The target is 2'-deoxynucleoside 5'-phosphate N-hydrolase 1 from Candidatus Nomurabacteria.

Target sequence: MAMKIIVTHSSGFNFKEELYRPIRSSVLNTEHNFYLPQETGKEKITKEMVRNSDLIFAEVSYPSTGQGIELGWANIFNTPIVCFYKSGTKPSNALQHITNTFIEYLDERDLVDKLTNFLKNTFK

Starting binder sequence: QRSRLRSLSAAGRRQRSERRPLRKAYVKRFKRIQAKGGKMSEEERRKTMEQLKKFMKVMRANLEEAIADGDDEEAAEIREDMRIVERIMAQ

Co-folded model of the target and the binder:
């Protein structure tokens, strides 16, 4: 069963190589519908998109005001949020008010493994 | 009581909390499928029903674990999610 997943992140790291490419190169790309907001230009995540998605994958290694607004919308709309962060970084403590799920990853391969394990379920 | 709440019980509560967003995502997805009103093919309906049954089986196990750990808030949430899916299955 394919889910609609929005990926949010800071623009302060090489997200095209460290986040987008790993997702698009993985089997996850064939199993779910990922929205990668800066893949084809300067597209923005809207309130309606957040309301209509099944799940938010939030890469939270670096602070981002825009991401914080998007996650605030998700919290109000009861769109579930999973936070991922790079080893050695410290996500904002404020995020603990909107989700209890924080997954640390070491590199792009570990990111895909961790996302796969999280999405792996007996539901399939 | 204190010894029962040590690392084993805390680990169980943490695991359930960490997987909660996936449960909620699936319930939201099932609601969206239902809301489409479903000019779904017979094959699509059967596959969806199989997924709903698998979800319920996993949720029953998760509910038993939450009860065993005294995780009353999570048990109540799982029961509500199961009730929602049961209504979807009954239509």
């Amino acid at each position: 069963m394919a889910m609609k997943i929005i990926v949010t992140h800071s623009s302060g790291f090489n997200f095209k190589e460290e986040l987008y490419r790993p997702i698009r190169s993985s089997v996850l790309n064939t199993e779910h519908n990922f929205y990668l907001p800066q893949e084809t230009g300067k597209e923005k995540i809207t309130k309606e998109m957040v309301r209509n998605s099944d799940l938010i994958f939030a890469e939270v290694s670096y602070p981002s005001t825009g991401q914080g607004i998007e996650l605030g919308w998700a919290n109000i709309f009861n769109t579930p949020i999973v936070c991922f962060y790079k080893s050695g970084t410290k996500p904002s403590n404020a995020l603990q008010h909107i989700t209890n799920t924080f997954i640390e990853y070491l590199d792009e391969r570990d990111l895909v493994d961790k996302l796969t394990n999280f999405l792996k379920n007996t539901f399939k | 009581q204190r010894s029962r709440l040590r690392s084993l019980s805390a680990a169980g509560r943490r695991q359930r909390s960490e997987r909660r967003p996936l449960r909620k995502a699936y319930v939201k997805r099932f609601k969206r499928i239902q809301a489409k009103g479903g000019k779904m093919s017979e094959e699509e309906r059967r596959k969806t029903m199989e997924q709903l049954k698998k979800f319920m089986k996993v949720m029953r196990a998760n509910l038993e674990e939450a009860i065993a750990d005294g995780d009353d808030e999570e048990a109540a949430e799982i029961r509500e999610d199961m009730r929602i899916v049961e209504r979807i299955m009954a239509q």

All structures and binding outcomes described here are computed predictions, not measurements.

## Trial 1: position 21

The binder receives threonine in place of Pro21, which lies in its second helix against the target's Val82. The modelled interface improves greatly, and this variant becomes the current lead. Thr21 hydrogen-bonds to target Thr101 and rests against it and Phe118. Threonine probably suits this partly polar spot by offering both a hydroxyl and a methyl group.

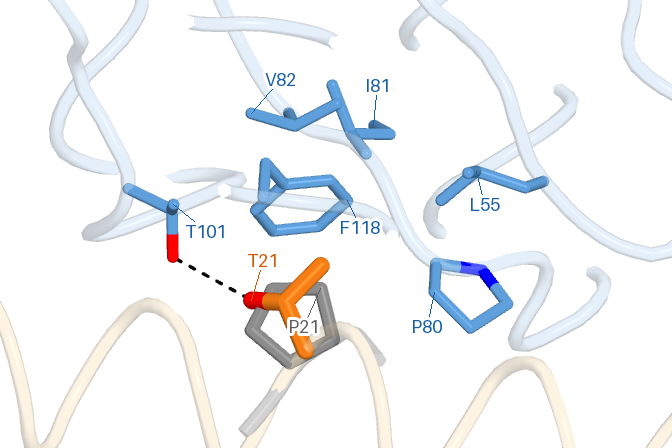
Threonine (orange) in place of binder Pro21 (gray), near target Val82, Thr101 and Phe118 (blue). Here and below, any dashes link polar atoms that lie close in one sampled model; a bond that most other predictions lack is treated as absent in the text.

## Trial 2: positions 17, 18 and 51

This trial puts proline in place of Ser17, methionine in place of Glu18 and threonine in place of Gln51. The serine hydrogen-bonds to target Asn100 and Thr101, the glutamate lies against Thr101, Ile103 and Phe118, and the glutamine touches Met1. Together the changes are expected to hurt badly. Met18 and Thr51 retain the old partners, but Pro17 keeps only a backbone hydrogen bond to Thr101. Losing serine's other bonds may contribute.

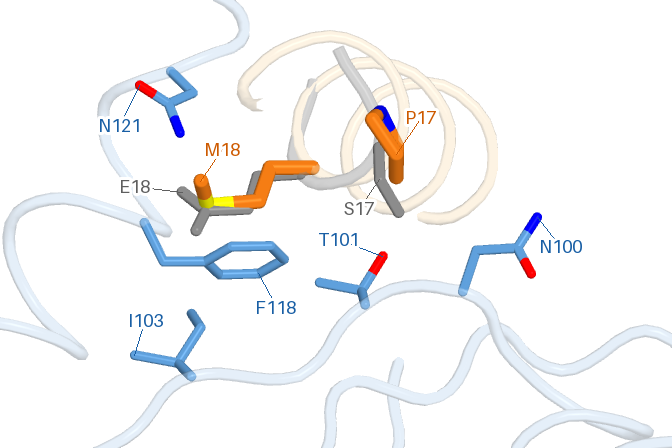
Binder Pro17 and Met18 beside target Asn100, Thr101, Ile103 and Phe118.

## Trial 3: positions 18, 28 and 32

The binder takes aspartate in place of Glu18, leucine in place of Lys28 and alanine in place of Arg32. Besides the glutamate's packing, this involves the lysine's hydrogen bonds to target Arg51, Ser53 and Thr79, and the arginine's salt bridge with Asp54. The modelled interface deteriorates. Asp18 reaches only Phe118, Leu28 touches Asp54 and Pro80 without hydrogen bonding, and Ala32 has no steady partner. Any of these losses could be responsible.

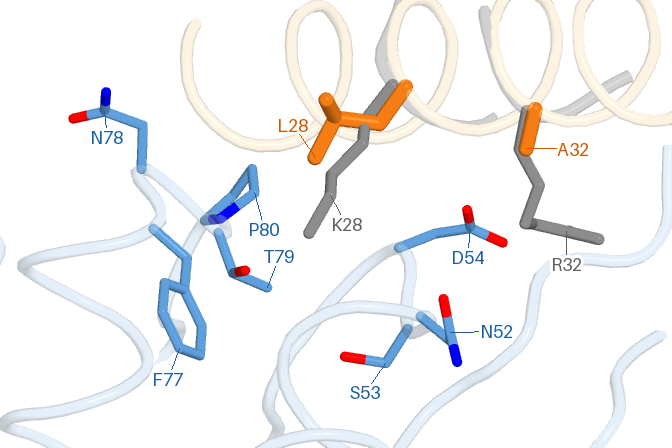
Binder Leu28 and Ala32 near target Ser53, Asp54, Thr79 and Pro80.

## Trial 4: positions 25, 26 and 29

Here the binder has phenylalanine in place of Ala25, tryptophan in place of Tyr26 and aspartate in place of Arg29. The alanine sits against target Leu55 and Pro80, the tyrosine against Met1, Met3 and Phe123, and the arginine against the first three residues and Asp54. The modelled interface deteriorates sharply, leaving no reliable binding arrangement. Crowding by the larger rings and repulsion from Asp54 are both plausible causes.

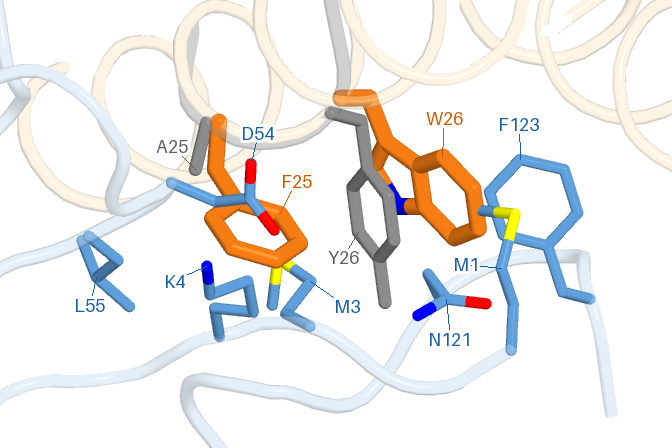
Binder Phe25 and Trp26, overlaid on the earlier pose near target Met3, Leu55 and Phe123.

## Trial 5: positions 29, 36 and 58

The changes are tyrosine in place of Arg29, methionine in place of Lys36 and threonine in place of Val58. The arginine hydrogen-bonds to the backbone of target Ala2, the lysine has no steady partner, and the valine, in the binder's third helix, grazes Thr122. The combination is expected to help, and all three carry forward. Tyr29 covers the same residues as arginine and hydrogen-bonds to Met1's backbone, Met36 touches Met1, and Thr58 hydrogen-bonds to Thr122's backbone. Holding both ends of the target chain may explain the gain.

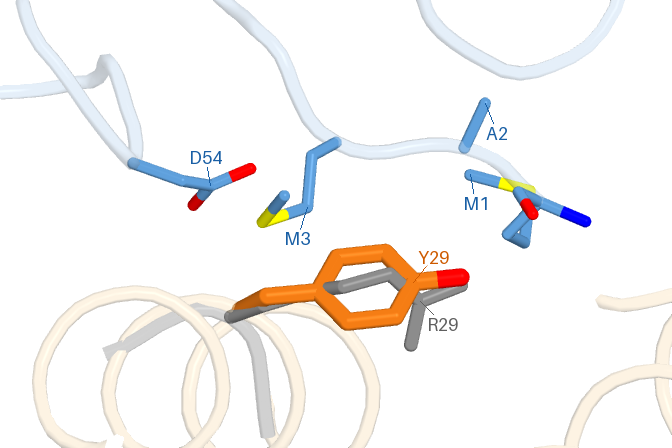
Tyrosine in place of binder Arg29, beside target Met1, Ala2, Met3 and Asp54.

## Trial 6: position 61

This trial tests arginine in place of binder Ala61, which makes no steady target contact. The modelled interface is essentially unchanged, so the change is dropped. Arg61 hydrogen-bonds to the backbone of target Lys124, but a bond at an exposed chain end may be worth little.

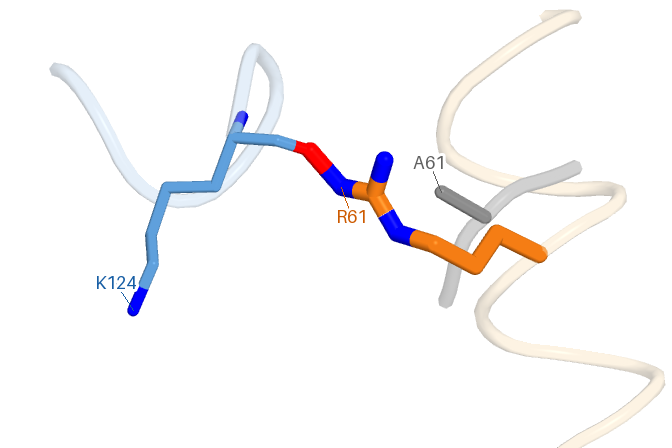
Arginine in place of binder Ala61, near target Lys124.

## Trial 7: positions 22, 25 and 48

The binder gets alanine in place of Leu22, phenylalanine in place of Ala25 and aspartate in place of Thr48. The leucine nestles among target Phe118, Leu119, Asn121 and Thr122, the alanine meets Leu55 and Pro80, and the threonine brushes Met1. This set is expected to hurt severely, and no dependable pose emerges. It may leave a hollow at position 22 while crowding position 25.

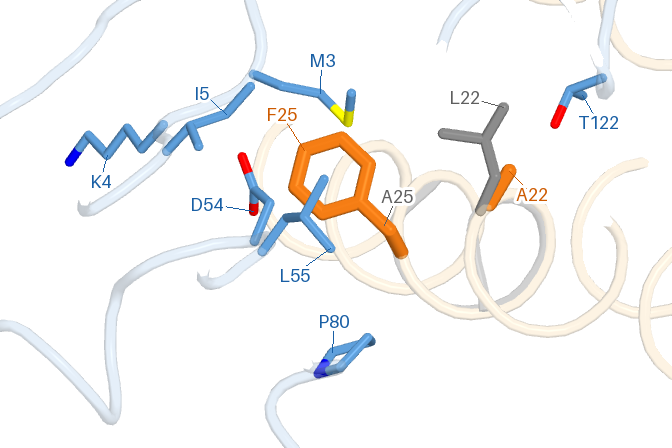
Binder Ala22 and Phe25, overlaid on the earlier pose near target Leu55, Pro80 and Thr122.

## Trial 8: positions 22 and 26

Next come isoleucine in place of Leu22, which lies on the target's last helix, and alanine in place of Tyr26, which contacts target Met3 and Phe123. The modelled interface improves, making this the current lead. Ile22 keeps leucine's partners and adds Met3, while Ala26 makes only glancing contacts. Binder Ala25 also gains Met3, so removing the ring may let the helix settle closer.

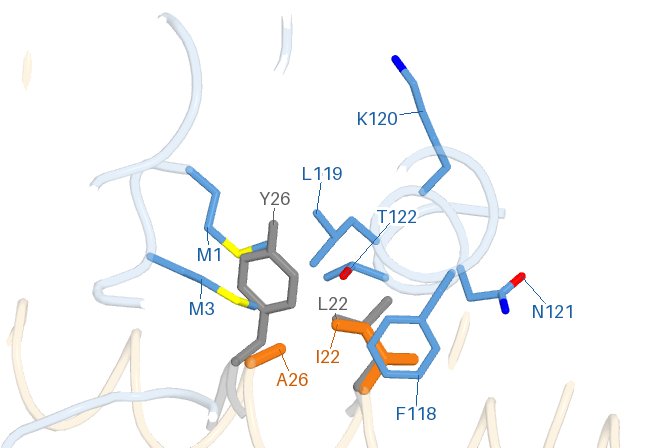
Binder Ile22 and Ala26 with target Met3, Phe118, Leu119 and Thr122.

## Trial 9: positions 18 and 25

The binder carries tyrosine in place of Glu18, which touches target Thr101, Ile103 and Phe118, and tryptophan in place of Ala25, which touches Met3, Leu55 and Pro80. The modelled interface deteriorates markedly. Tyr18 loses Phe118 but hydrogen-bonds to Phe102's backbone, and Trp25 reaches as far as target Ile5 and Leu119. Binder Ile22 loses Met3 and Leu119, suggesting that the added bulk disrupts existing packing.

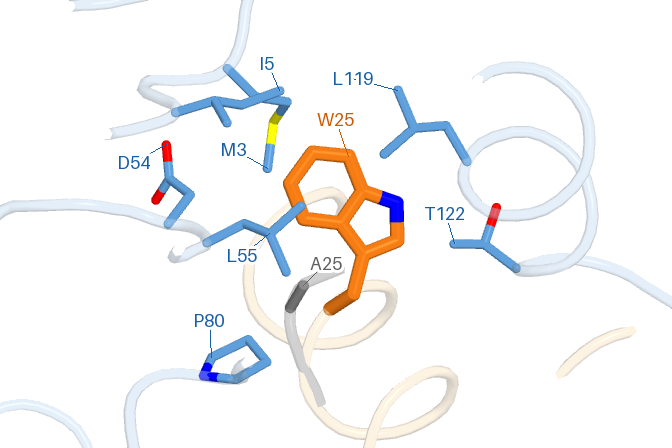
Tryptophan in place of binder Ala25, among target Met3, Ile5, Leu55 and Leu119.

## Trial 10: position 25

The only change is arginine in place of binder Ala25, facing target Met3, Leu55 and Pro80. It is expected to hurt greatly, with no trustworthy pose found. This greasy spot seems too tight for a long, charged side chain, consistent with the earlier variants bearing large residues here.

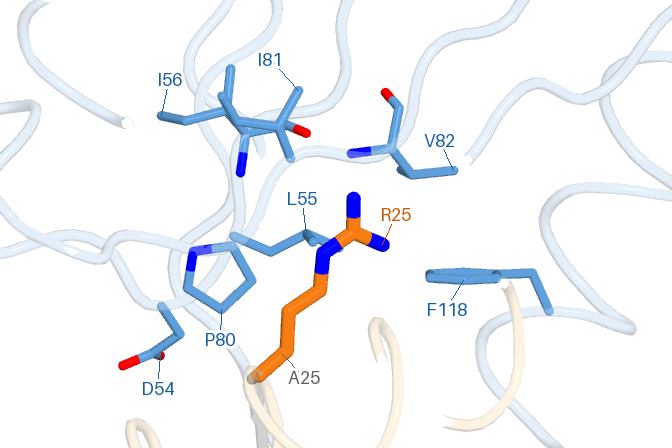
Arginine in place of binder Ala25, overlaid on the earlier pose near target Leu55 and Pro80.

## Trial 11: position 28

This trial uses arginine in place of binder Lys28, which hydrogen-bonds to target Thr79 and the backbones of Arg51 and Ser53. The modelled interface holds about level, and lysine stays. Arg28 preserves those bonds and adds one to Phe77's backbone. Either positively charged donor appears to satisfy this cluster of oxygens.

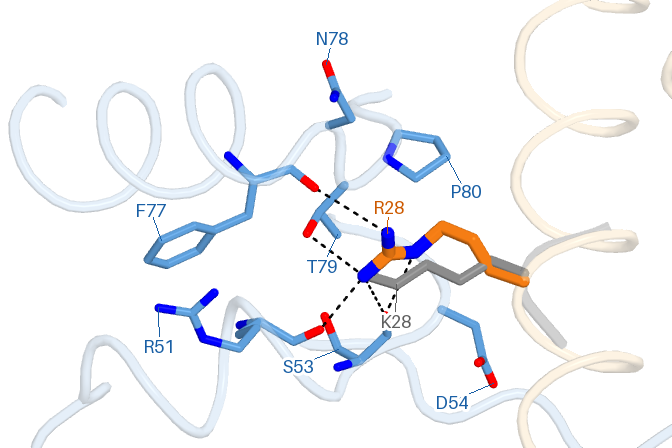
Arginine in place of binder Lys28, with target Arg51, Ser53, Phe77 and Thr79.

## Trial 12: position 18

The binder has glutamine in place of Glu18, which rests on target Thr101, Ile103 and Phe118. The change is expected to hurt. Gln18 keeps the same partners, so its contacts do not explain the result, although binder Phe30 and Gln51 both lose target Met1.

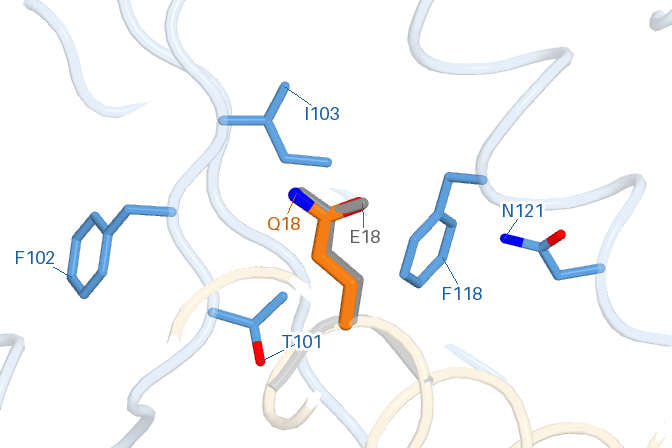
Glutamine in place of binder Glu18, beside target Thr101, Ile103 and Phe118.

## Trial 13: positions 22, 32 and 58

This variant combines valine in place of Ile22, tyrosine in place of Arg32 and glycine in place of Thr58. The isoleucine packs between target Met3 and the last helix, the arginine pairs with Asp54, and the threonine contacts Thr122, Phe123 and Lys124. The modelled interface deteriorates drastically, with no credible placement of the binder. Reduced packing, the missing salt bridge and glycine's tendency to loosen helices could each contribute.

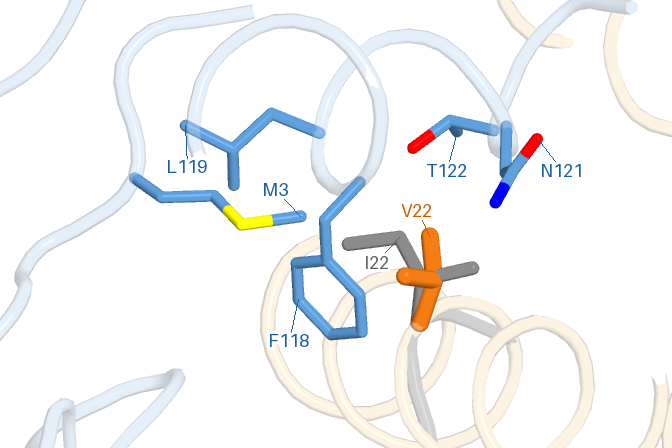
Valine in place of binder Ile22, overlaid on the earlier pose near target Met3, Phe118 and Leu119.

## Trial 14: position 29

The change is glutamate in place of binder Tyr29, which covers target Met1, Ala2, Met3 and Asp54. It is expected to hurt badly, and the pose becomes uncertain. Arginine and tyrosine both fit here while both acidic variants fare poorly, which suggests repulsion from Asp54, perhaps with lost packing.

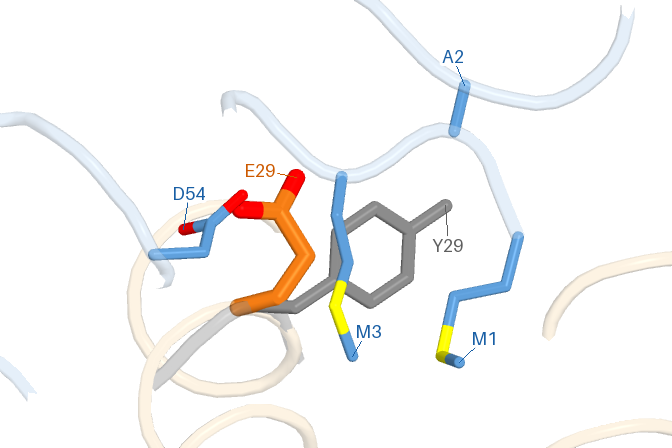
Glutamate in place of binder Tyr29, overlaid on the earlier pose near target Met3 and Asp54.

## Trial 15: position 21

The binder takes serine in place of Thr21, which hydrogen-bonds to target Thr101 and touches Phe118. The modelled interface deteriorates steeply, leaving no convincing pose. Serine retains a hydroxyl, so threonine's methyl probably matters, either for packing or for orienting the hydrogen bond.

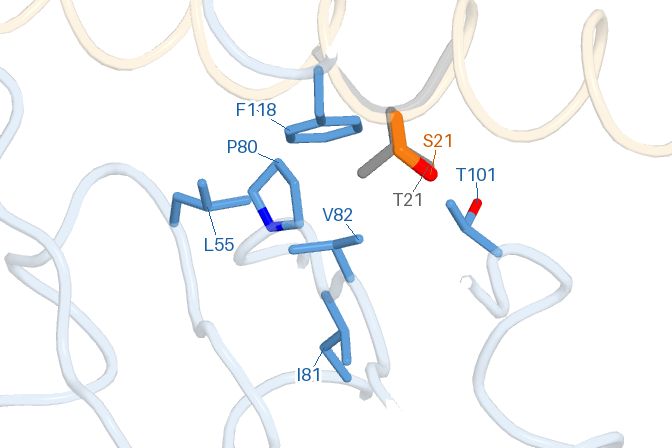
Serine in place of binder Thr21, overlaid on the earlier pose near target Thr101 and Phe118.

## Trial 16: positions 30, 54 and 55

This trial puts histidine in place of Phe30, alanine in place of Lys54 and arginine in place of Phe55. Phe30 touches target Met1, the other two touch Phe123, and Phe55 also meets Thr122. The changes are expected to hurt greatly. The binder shifts: His30 grazes Phe123, Ala54 meets Lys124, and Arg55 hydrogen-bonds to the backbones of Asn121 and Thr122. These bonds apparently cannot replace the lost nonpolar packing.

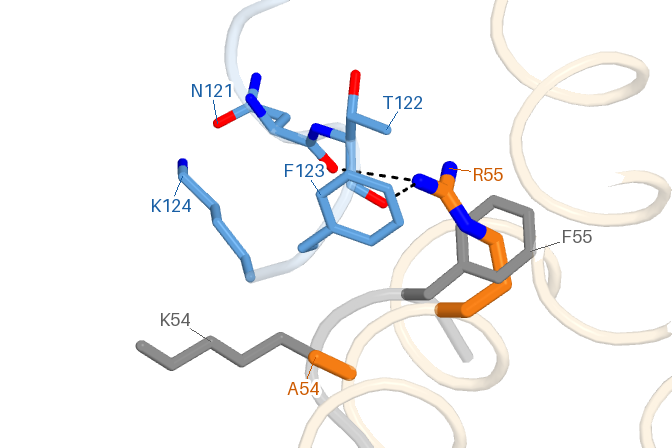
Binder Ala54 and Arg55 near target Asn121, Thr122, Phe123 and Lys124.

## Trial 17: position 22

The binder returns to leucine in place of Ile22, whose partners are target Met3, Phe118, Leu119, Asn121 and Thr122. The modelled interface deteriorates. Leu22 keeps all but Met3, suggesting that isoleucine's branching fits better, at least alongside binder Ala26.

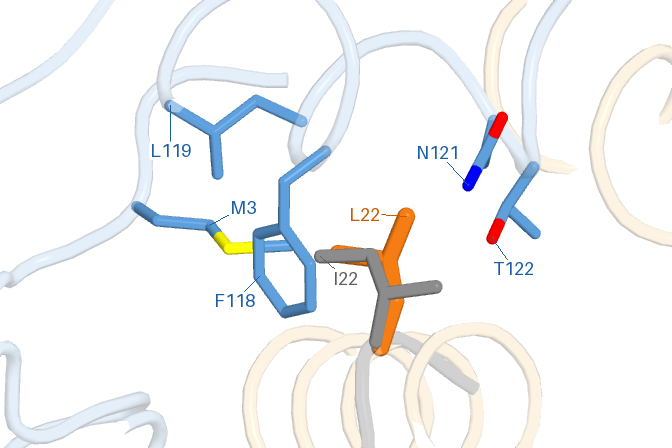
Leucine in place of binder Ile22, with target Met3, Phe118, Leu119 and Thr122.

## Trial 18: position 55

This trial tests leucine in place of binder Phe55, which lies against target Thr122 and Phe123. The change is expected to make little difference and is not kept. Leu55 only skims those residues, so the ring seems dispensable.

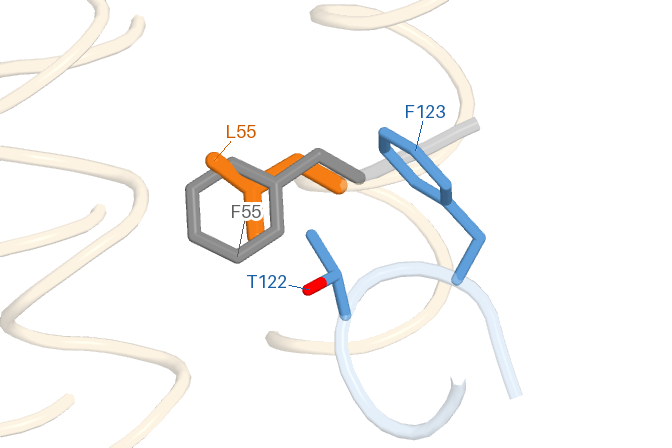
Leucine in place of binder Phe55, beside target Thr122 and Phe123.

## What the predictions favor

The best design comes from trial 8 and is predicted to bind far better than the start. It carries Thr21, Ile22, Ala26, Tyr29, Met36 and Thr58.

Final binder sequence: QRSRLRSLSAAGRRQRSERRTIRKAAVKYFKRIQAMGGKMSEEERRKTMEQLKKFMKTMRANLEEAIADGDDEEAAEIREDMRIVERIMAQ

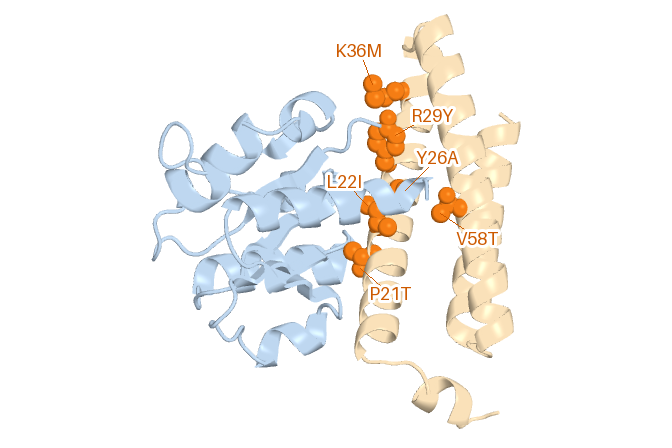
The final complex, with the target pale blue, the binder pale orange and the changed side chains as orange spheres.

The binder's second helix carries most of the modelled interface. The predictions favor threonine at 21 against target Thr101 and Phe118, isoleucine at 22 reaching Met3, and small alanine at 25 against Leu55 and Pro80. They also favor glutamate at 18, lysine or arginine at 28, and a large, non-acidic residue such as tyrosine at 29.

Ser17, Ala26, Phe30, Arg32 and Thr58 belong to the preferred binder but are tested only in combinations. On its third helix, either phenylalanine or leucine serves at 55, near target Phe123.

The predictions argue against bulk at binder position 25, negative charge at 29 and trimming Thr21 to serine. Extra hydrogen bonds from arginine at 28 or 61 bring no clear predicted gain.